# Replacing residues in a minibinder against FliJ

The surface in question on FliJ, a bacterial flagellar protein, consists of two helical stretches and the short loop between them. It mixes aromatic and aliphatic side chains with polar and charged ones.

Target sequence: MKPFRFPLQQVLEVRENIENQRQGEFVVAGQSVNEAEQVFEEMLRLQKNSIVSYREQQILNISPVESSQYFDYFCNLELQMIRQLQTITELKQEEELKREKLLEASQDKLVIEELEKKEKEQYRRLFQKREQINIDDISTITYNYRRKRQR

Starting minibinder, 93 residues: MSDKEFVKEIIKEFGKELSKKERELVKMVKNKELKAELIKHYRKLIEKAIDKFKEYSELIIDNPELLKYAFKKFLERFDLPADFIAKQYLKKE

Here is the predicted structure of the unmutated complex.
């Protein structure tokens, strides 16, 4: 009896490769989100420290003009933080698109894997059936041989 | 309402909130000469705050969630120098 051969083996391998590619892309997209979030966290720390520093300078009696210059600085920092939040939102949208592509690739592979399982089971059933036929043939030969000798 | 009309309205509301804060802080200073100086400084600060908010809101005209966030944050950042300047004039009294 021929050894098992899955006729769609090359298709399965292609779909495994595509799934692996999509997984890598999803991981990279997640890393980009994490890095952008870390940048925002650093901006938050800078903002807090700058507000503390400004309040310390107030004790030293800075002028109203100098206070207006600190307002410019704080507004520019807030603008940078707002732009970073927009960047994080865009990166999360890209991550979600990569997750969706990975899910599609995994589902495509699963279809072929289920076909492989069915082909393997059909092969197993045929193998078992052929073995039973061979056992029956041997039993028939042995019975006929014994009959003839007793005769 | 178009995005441009909405942005114009939100800039107008931003200016109204700044003027409200100015009126509250100016009341704290009793000396007429110092009050007049304080109002002059606030006028410059408010003009700068409105210019900054306008600049940002025009860049994000198509993102109302960021506009709402910016509105809140720029008002919060105005409070820091506004409160401090009022305190300096109170010390002079």
């Amino acid at each position: 009896m021929k050894p098992f051969r899955f006729p769609l083996q090359q298709v399965l391998e292609v779909r495994e490769n595509i799934e692996n590619q999509r997984q890598g892309e999803f991981v990279v997209a997640g890393q980009s989100v994490n890095e952008a979030e870390q940048v925002f966290e650093e901006m938050l720390r800078l903002q807090k420290n700058s507000i503390v520093s400004y309040r310390e300078q107030q004790i030293l009696n800075i002028s109203p003009v100098e206070s207006s210059q600190y307002f410019d600085y704080f507004c520019n920092l807030e603008l940078q933080m707002i732009r970073q939040l927009q960047t994080i939102t865009e990166l999360k949208q890209e991550e979600e698109l990569k997750r969706e592509k990975l899910l599609e690739a995994s589902q495509d592979k699963l279809v072929i894997e289920e076909l492989e399982k069915k082909e393997k089971e059909q092969y197993r059933r045929l193998f078992q059936k052929r073995e039973q036929i061979n056992i029956d043939d041997i039993s028939t030969i042995t019975y006929n041989y014994r009959r003839k000798r007793q005769r | 309402m178009s995005d441009k009309e909405f942005v114009k309205e939100i800039i107008k509301e931003f200016g109204k909130e700044l003027s409200k804060k100015e009126r509250e802080l100016v009341k704290m200073v009793k000396n007429k000469e110092l009050k007049a100086e304080l109002i002059k400084h606030y006028r410059k600060l408010i003009e700068k705050a409105i210019d900054k908010f306008k600049e940002y809101s025009e860049l994000i005209i198509d993102n109302p969630e960021l506009l709402k966030y910016a509105f809140k944050k720029f008002l919060e950042r105005f409070d820091l120098p506004a409160d401090f300047i009022a305190k300096q004039y109170l010390k002079k009294e």

Every structure described here, and every gain, loss or tie, is a computational estimate and not a measurement. Each trial alters the baseline, meaning the best design so far, and all replacements are in the binder.

## Trial 1: Pro81 to Arg

Pro81 lies in the binder's third helix. The starting design has no reliable placement on FliJ, so the proline has no assignable partners. With arginine, the design ranks worse. Its placement is still uncertain, leaving no contacts to explain the result, and proline stays.

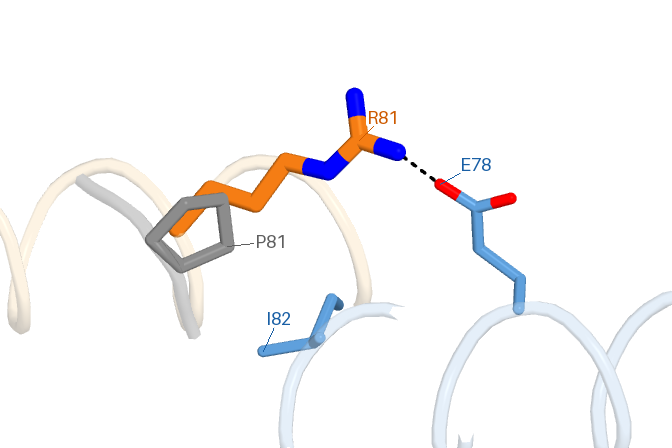
Pro81 to Arg near target Glu78 and Ile82, with the old binder overlaid on the new pose, the old side chain in gray, the new in orange and target residues in blue. In every panel, a dashed line is a polar contact in that particular model; the discussion ignores those that don't recur across predictions.

## Trial 2: Tyr56 to Arg

This replacement trades an aromatic ring in the second helix, also without known partners, for a positive charge. Predicted binding is weaker. No dependable binding mode emerges to suggest why, and the baseline is unchanged.

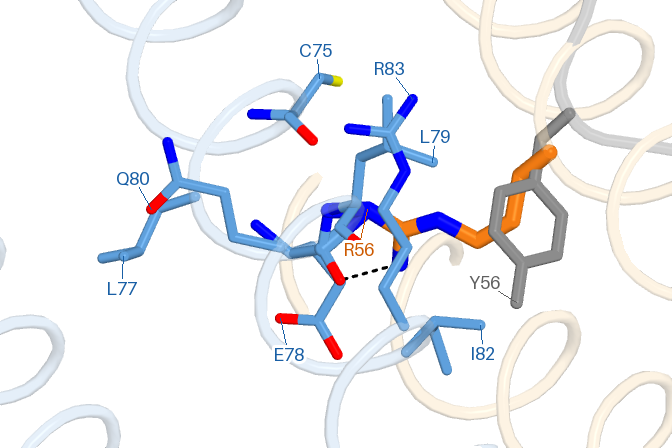
Tyr56 to Arg, with target residues including Glu78, Leu79, Ile82 and Arg83.

## Trial 3: Leu66 to Phe

Leu66, in the third helix and likewise without defined contacts, becomes a larger, aromatic residue. The variant underperforms in silico and is set aside. It too cannot be placed reliably, so the cause is unknown.

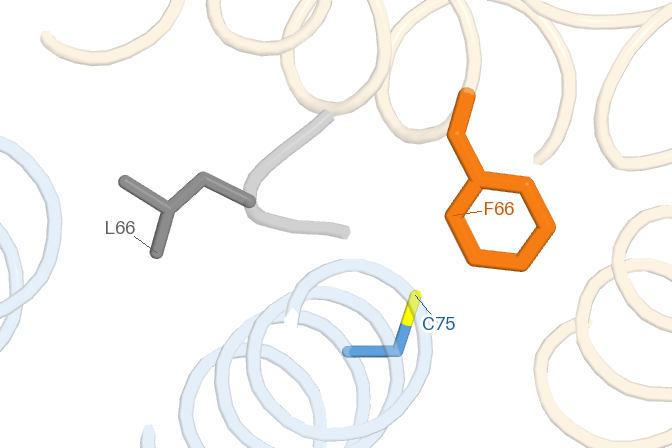
Leu66 to Phe near target Cys75, with the old binder overlaid on the new pose.

## Trial 4: His41 to Phe and Leu59 to Ile

Both positions are in the second helix, and neither has established partners. The pair ranks far better and becomes the baseline.

The binder now adopts a well-defined position, with Phe41 against target Pro64 and Ser68, and Ile59 against target Ile82 and Arg83. These nonpolar side chains may anchor opposite ends of the site, although their contributions cannot be separated.

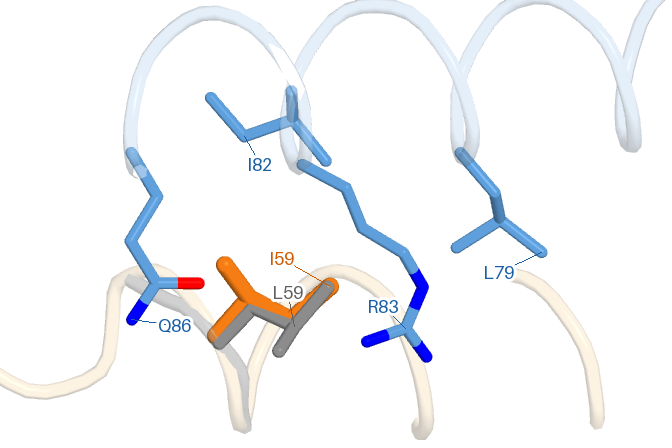
Leu59 to Ile among target Leu79, Ile82, Arg83 and Gln86, with the old binder overlaid on the new pose.

## Trial 5: Lys52 to Arg and Leu80 to Met

Lys52, in the second helix, touches target Cys75 and hydrogen bonds to Asn76. Leu80, in the third, rests on target Tyr54 and makes a backbone hydrogen bond with Gln58.

The variant is expected to be a far weaker binder and is dropped. It loses its defined placement. Both replacements are chemically conservative, so shape may matter at one or both positions.

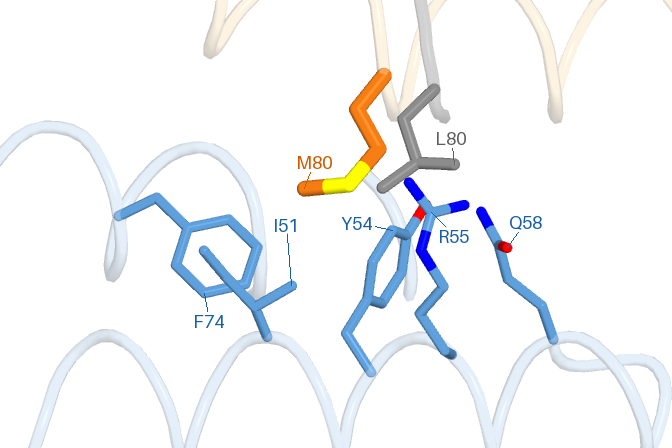
Leu80 to Met, with target Ile51, Tyr54, Arg55, Gln58 and Phe74.

## Trial 6: Glu55 to Phe and Arg77 to Leu

Glu55, in the second helix, contacts target Leu79 and forms a salt bridge with Arg83. Arg77, in the third, lies against target Ile51 and Phe74 and pairs with the charge of Glu78.

Predicted binding is much weaker, and the baseline stands. The variant has no settled position. Neither new side chain can form a salt bridge, but this trial cannot show whether either loss is responsible.

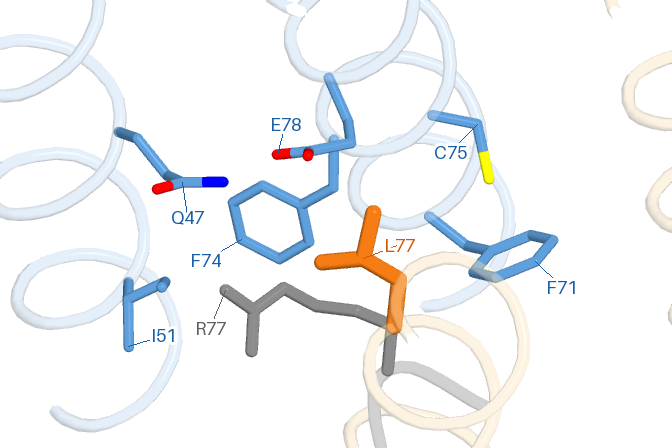
Arg77 to Leu, with target residues including Ile51, Phe71, Phe74 and Glu78.

## Trial 7: Ile59 to Lys, Arg77 to His and Tyr89 to Val

Ile59 meets target Ile82 and Arg83, while Arg77 meets target Ile51, Phe74 and Glu78. Tyr89, late in the third helix, only grazes target Pro64.

This combination ranks far worse and is discarded. No trustworthy complex is predicted. A lysine beside target Arg83 could be repelled, though the other replacements may matter as much.

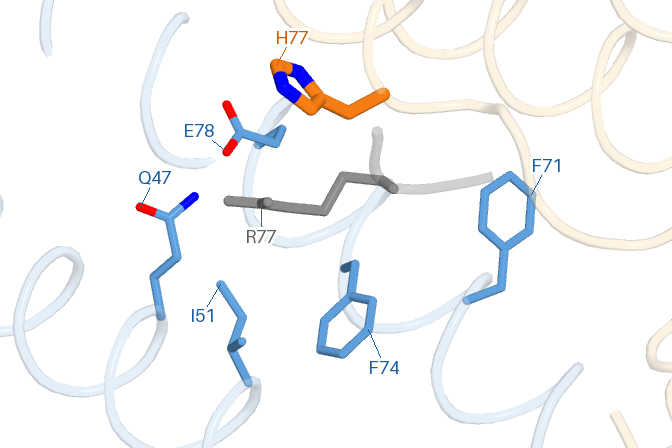
Arg77 to His near target Ile51, Phe74 and Glu78, with the variant overlaid on the earlier design's pose.

## Trial 8: Phe41 to Tyr, Glu55 to Trp and Pro81 to Asp

Phe41 covers target Pro64 and Ser68, Glu55 engages target Leu79 and Arg83, and Pro81 sits against target Tyr54 and Phe71.

The design underperforms heavily in silico, so none of these replacements is kept. Its placement becomes uncertain. An added hydroxyl, a lost salt bridge and a charge beside aromatic rings are all possible causes.

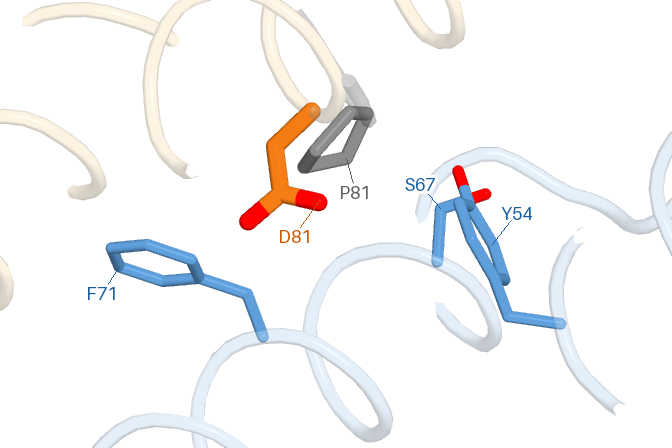
Pro81 to Asp near target Tyr54, Ser67 and Phe71, with the variant overlaid on the earlier design's pose.

## Trial 9: Arg77 to Ile

Arg77, with its contacts to target Ile51 and Phe74 and its salt bridge to Glu78, is now replaced alone. Predicted binding is stronger, and Ile77 joins the baseline.

The isoleucine nestles against target Phe71 and Phe74, suggesting that a nonpolar fit to these rings is worth more than the salt bridge. Elsewhere, binder Lys48 gains a hydrogen bond to target Ser68, and binder Gln88 leaves target Pro64 and hydrogen bonds to Asn61.

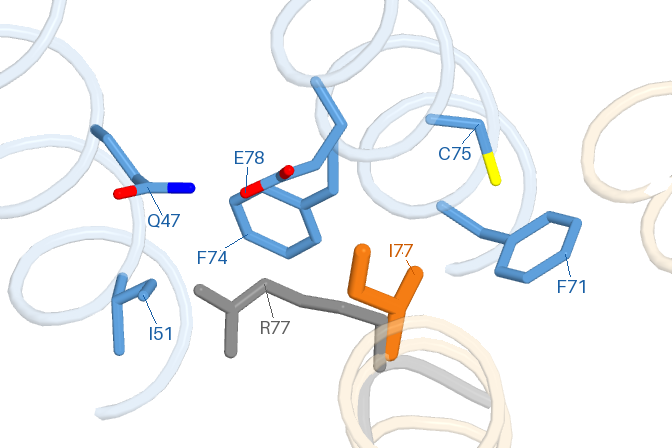
Arg77 to Ile, with target residues including Ile51, Phe71, Phe74 and Glu78.

## Trial 10: Pro81 to Glu and Phe84 to Trp

Pro81 touches target Tyr54 and Phe71. One turn along the helix, Phe84 touches target Gln58, Asn61 and Ile62. The variant ranks far worse and is not retained.

Glu81 hydrogen bonds to target Tyr54 and contacts Ser67 and Phe71, while Trp84 reaches target Tyr54, Gln58, Ile62 and Ser67. At the other end, binder Ile59 loses target Ile82, Arg83 and Gln86, as binder Leu66 and Tyr69 pick up Ile82. The added charge or bulk may shift the whole binder, so new local contacts need not mean a better design.

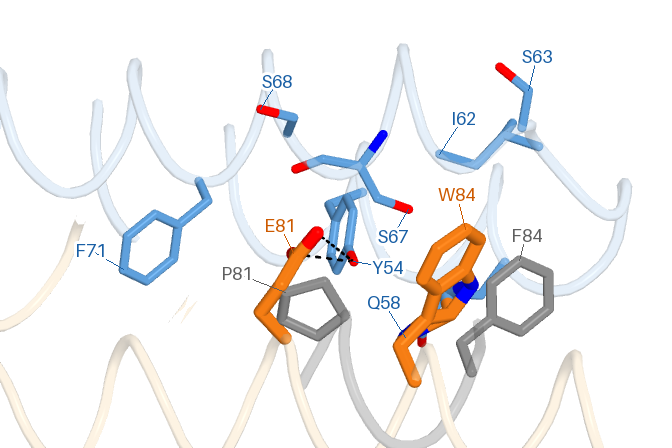
Phe84 to Trp and Pro81 to Glu, with target residues including Tyr54, Gln58, Ile62, Ser67 and Phe71.

## Trial 11: Leu80 to Gly

Leu80 leans on target Tyr54 and has a backbone hydrogen bond with Gln58. The glycine variant is expected to be a much weaker binder, and leucine stays.

No clear binding mode remains. Glycine removes the nonpolar side chain and tends to loosen helices, and either effect could account for the drop.

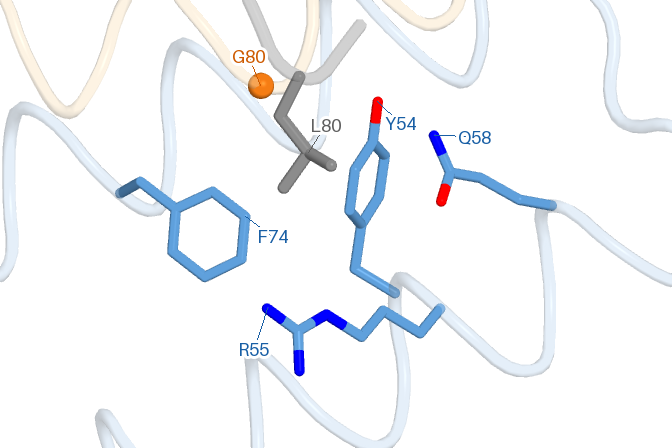
Leu80 to Gly, with target Tyr54, Arg55, Gln58 and Phe74.

## Trial 12: Lys73 to Ala

Lys73, in the third helix, lies against target Glu78. Alanine underperforms by a wide margin in silico and is rejected.

Ala73 still touches Glu78, and binder Tyr69 gains a hydrogen bond to that glutamate and contact with target Ile82. However, binder Ile59 loses target Ile82 and Gln86, and binder Phe84 loses target Asn61. The lysine may help by offsetting the glutamate's charge or by maintaining the spacing between helices.

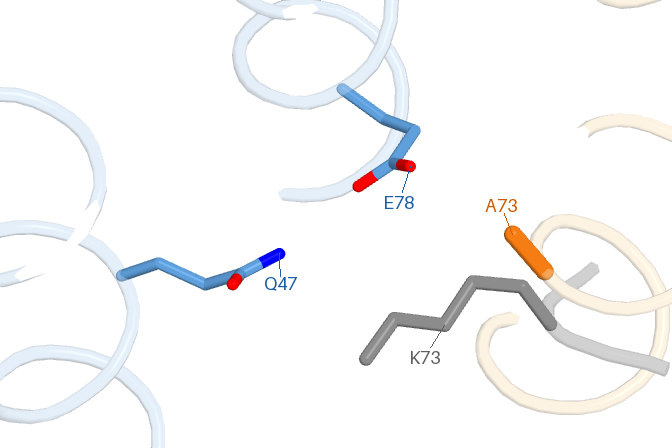
Lys73 to Ala, with target Gln47 and Glu78.

## Trial 13: Ile60 to Val

Ile60, in the second helix, contacts target Ile82, and valine shortens it by one carbon. The variant outperforms the baseline in silico and takes its place.

Val60 keeps that contact, and binder Tyr69 gains a hydrogen bond to target Glu78. The same bond appears in the poorly ranked Ala73 variant, so the contacts do not fully explain the gain.

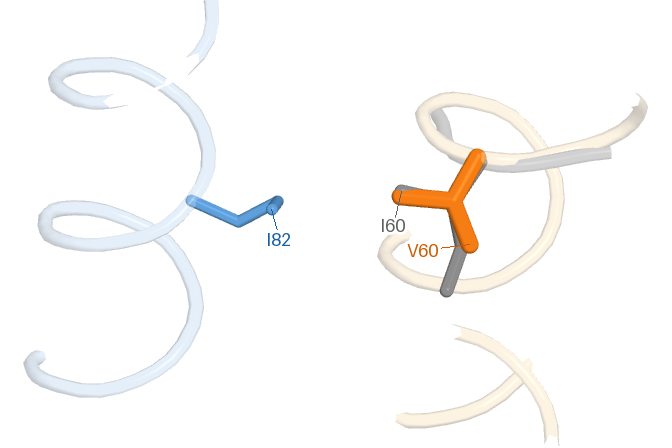
Ile60 to Val beside target Ile82.

## Trial 14: Arg43 to Asp, Tyr56 to Ala and Pro81 to Val

Arg43, in the second helix, has no persistent partner on FliJ. Tyr56 touches target Glu78, Leu79 and Ile82, and Pro81 touches target Tyr54 and Phe71. The resulting design is expected to be a stronger binder, and all three replacements are carried forward.

Asp43 also lacks a lasting contact, Ala56 retains only Ile82, and Val81 meets the same rings as proline. Binder Asn63 gains a hydrogen bond to target Gln86, and binder Leu66 reaches target Leu85 and Gln86. Meanwhile, binder Glu55 loses its salt bridge, Leu45 leaves target Ser68, and Ile59 leaves target Ile82. The small alanine may let the helices settle differently, and valine may suit the rings, but no replacement can be credited alone.

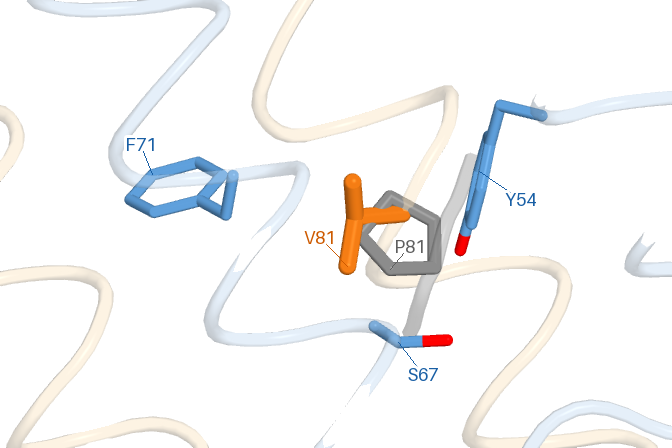
Pro81 to Val, with target Tyr54, Ser67 and Phe71.

## Trial 15: Ile77 to Leu

In this baseline, Ile77 contacts target Phe71, Phe74, Cys75 and Glu78. Its isomer leucine leaves predicted binding essentially unchanged, and isoleucine stays.

Leu77 touches target Phe74 and Glu78. Binder Lys48 and Ala49 pick up target Phe71, and Leu45 regains target Ser68, while binder Leu80 and Ile85 lose target Phe74 and Pro64, respectively. These shifts may cancel out. Leucine's acceptability hints that Glu55 to Phe is the costly replacement in trial 6, although the baselines differ.

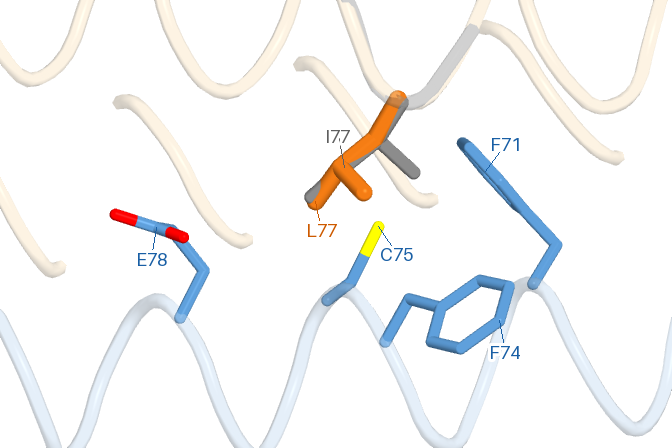
Ile77 to Leu, with target Phe71, Phe74, Cys75 and Glu78.

## The resulting design

The best design overall comes from trial 14. It carries Phe41, Asp43, Ala56, Ile59, Val60, Ile77 and Val81, ranks far better than the start, and has a well-defined predicted interface.

Final sequence: MSDKEFVKEIIKEFGKELSKKERELVKMVKNKELKAELIKFYDKLIEKAIDKFKEASEIVIDNPELLKYAFKKFLEIFDLVADFIAKQYLKKE

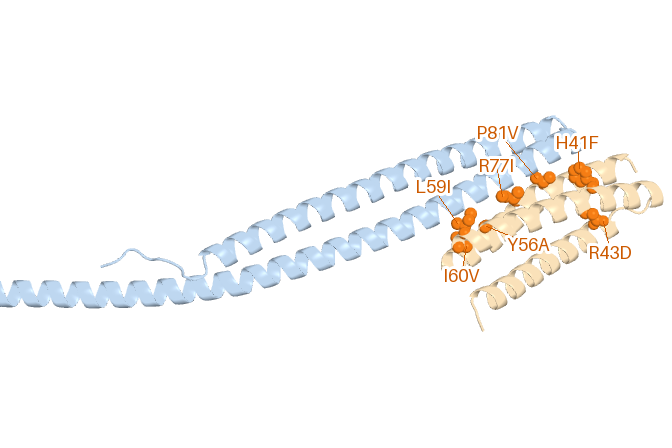
The whole final complex, with FliJ in pale blue, the binder in pale orange and side chains that differ from the start as orange spheres.

## What FliJ wants from a binder

The predictions favor nonpolar side chains over the target's aromatic patch of Tyr54, Phe71 and Phe74. On the binder, that means isoleucine or leucine at 77, leucine at 80, and valine or proline at 81. Toward the target's loop, they favor designs with Phe41 on target Pro64 and Ser68, and Phe84 on target Gln58 and Ile62. At the opposite end, binder Ala56, Ile59 and Leu66 cover the region from target Ile82 to Gln86, with valine preferred to isoleucine at binder position 60.

Polar partners complete the modelled interface. Binder Lys73 and Tyr69 meet target Glu78, Lys48 pairs with target Asp72, and Lys52 and Asn63 hydrogen bond to target Asn76 and Gln86, respectively.

The clearest things to avoid in the binder are glycine at 80 and alanine at 73. Arginine at 56 and phenylalanine at 66 rank worse in the starting design. Every variant with a charge at 81 or a large aromatic at 55 also ranks worse, though that evidence comes mostly from combined replacements.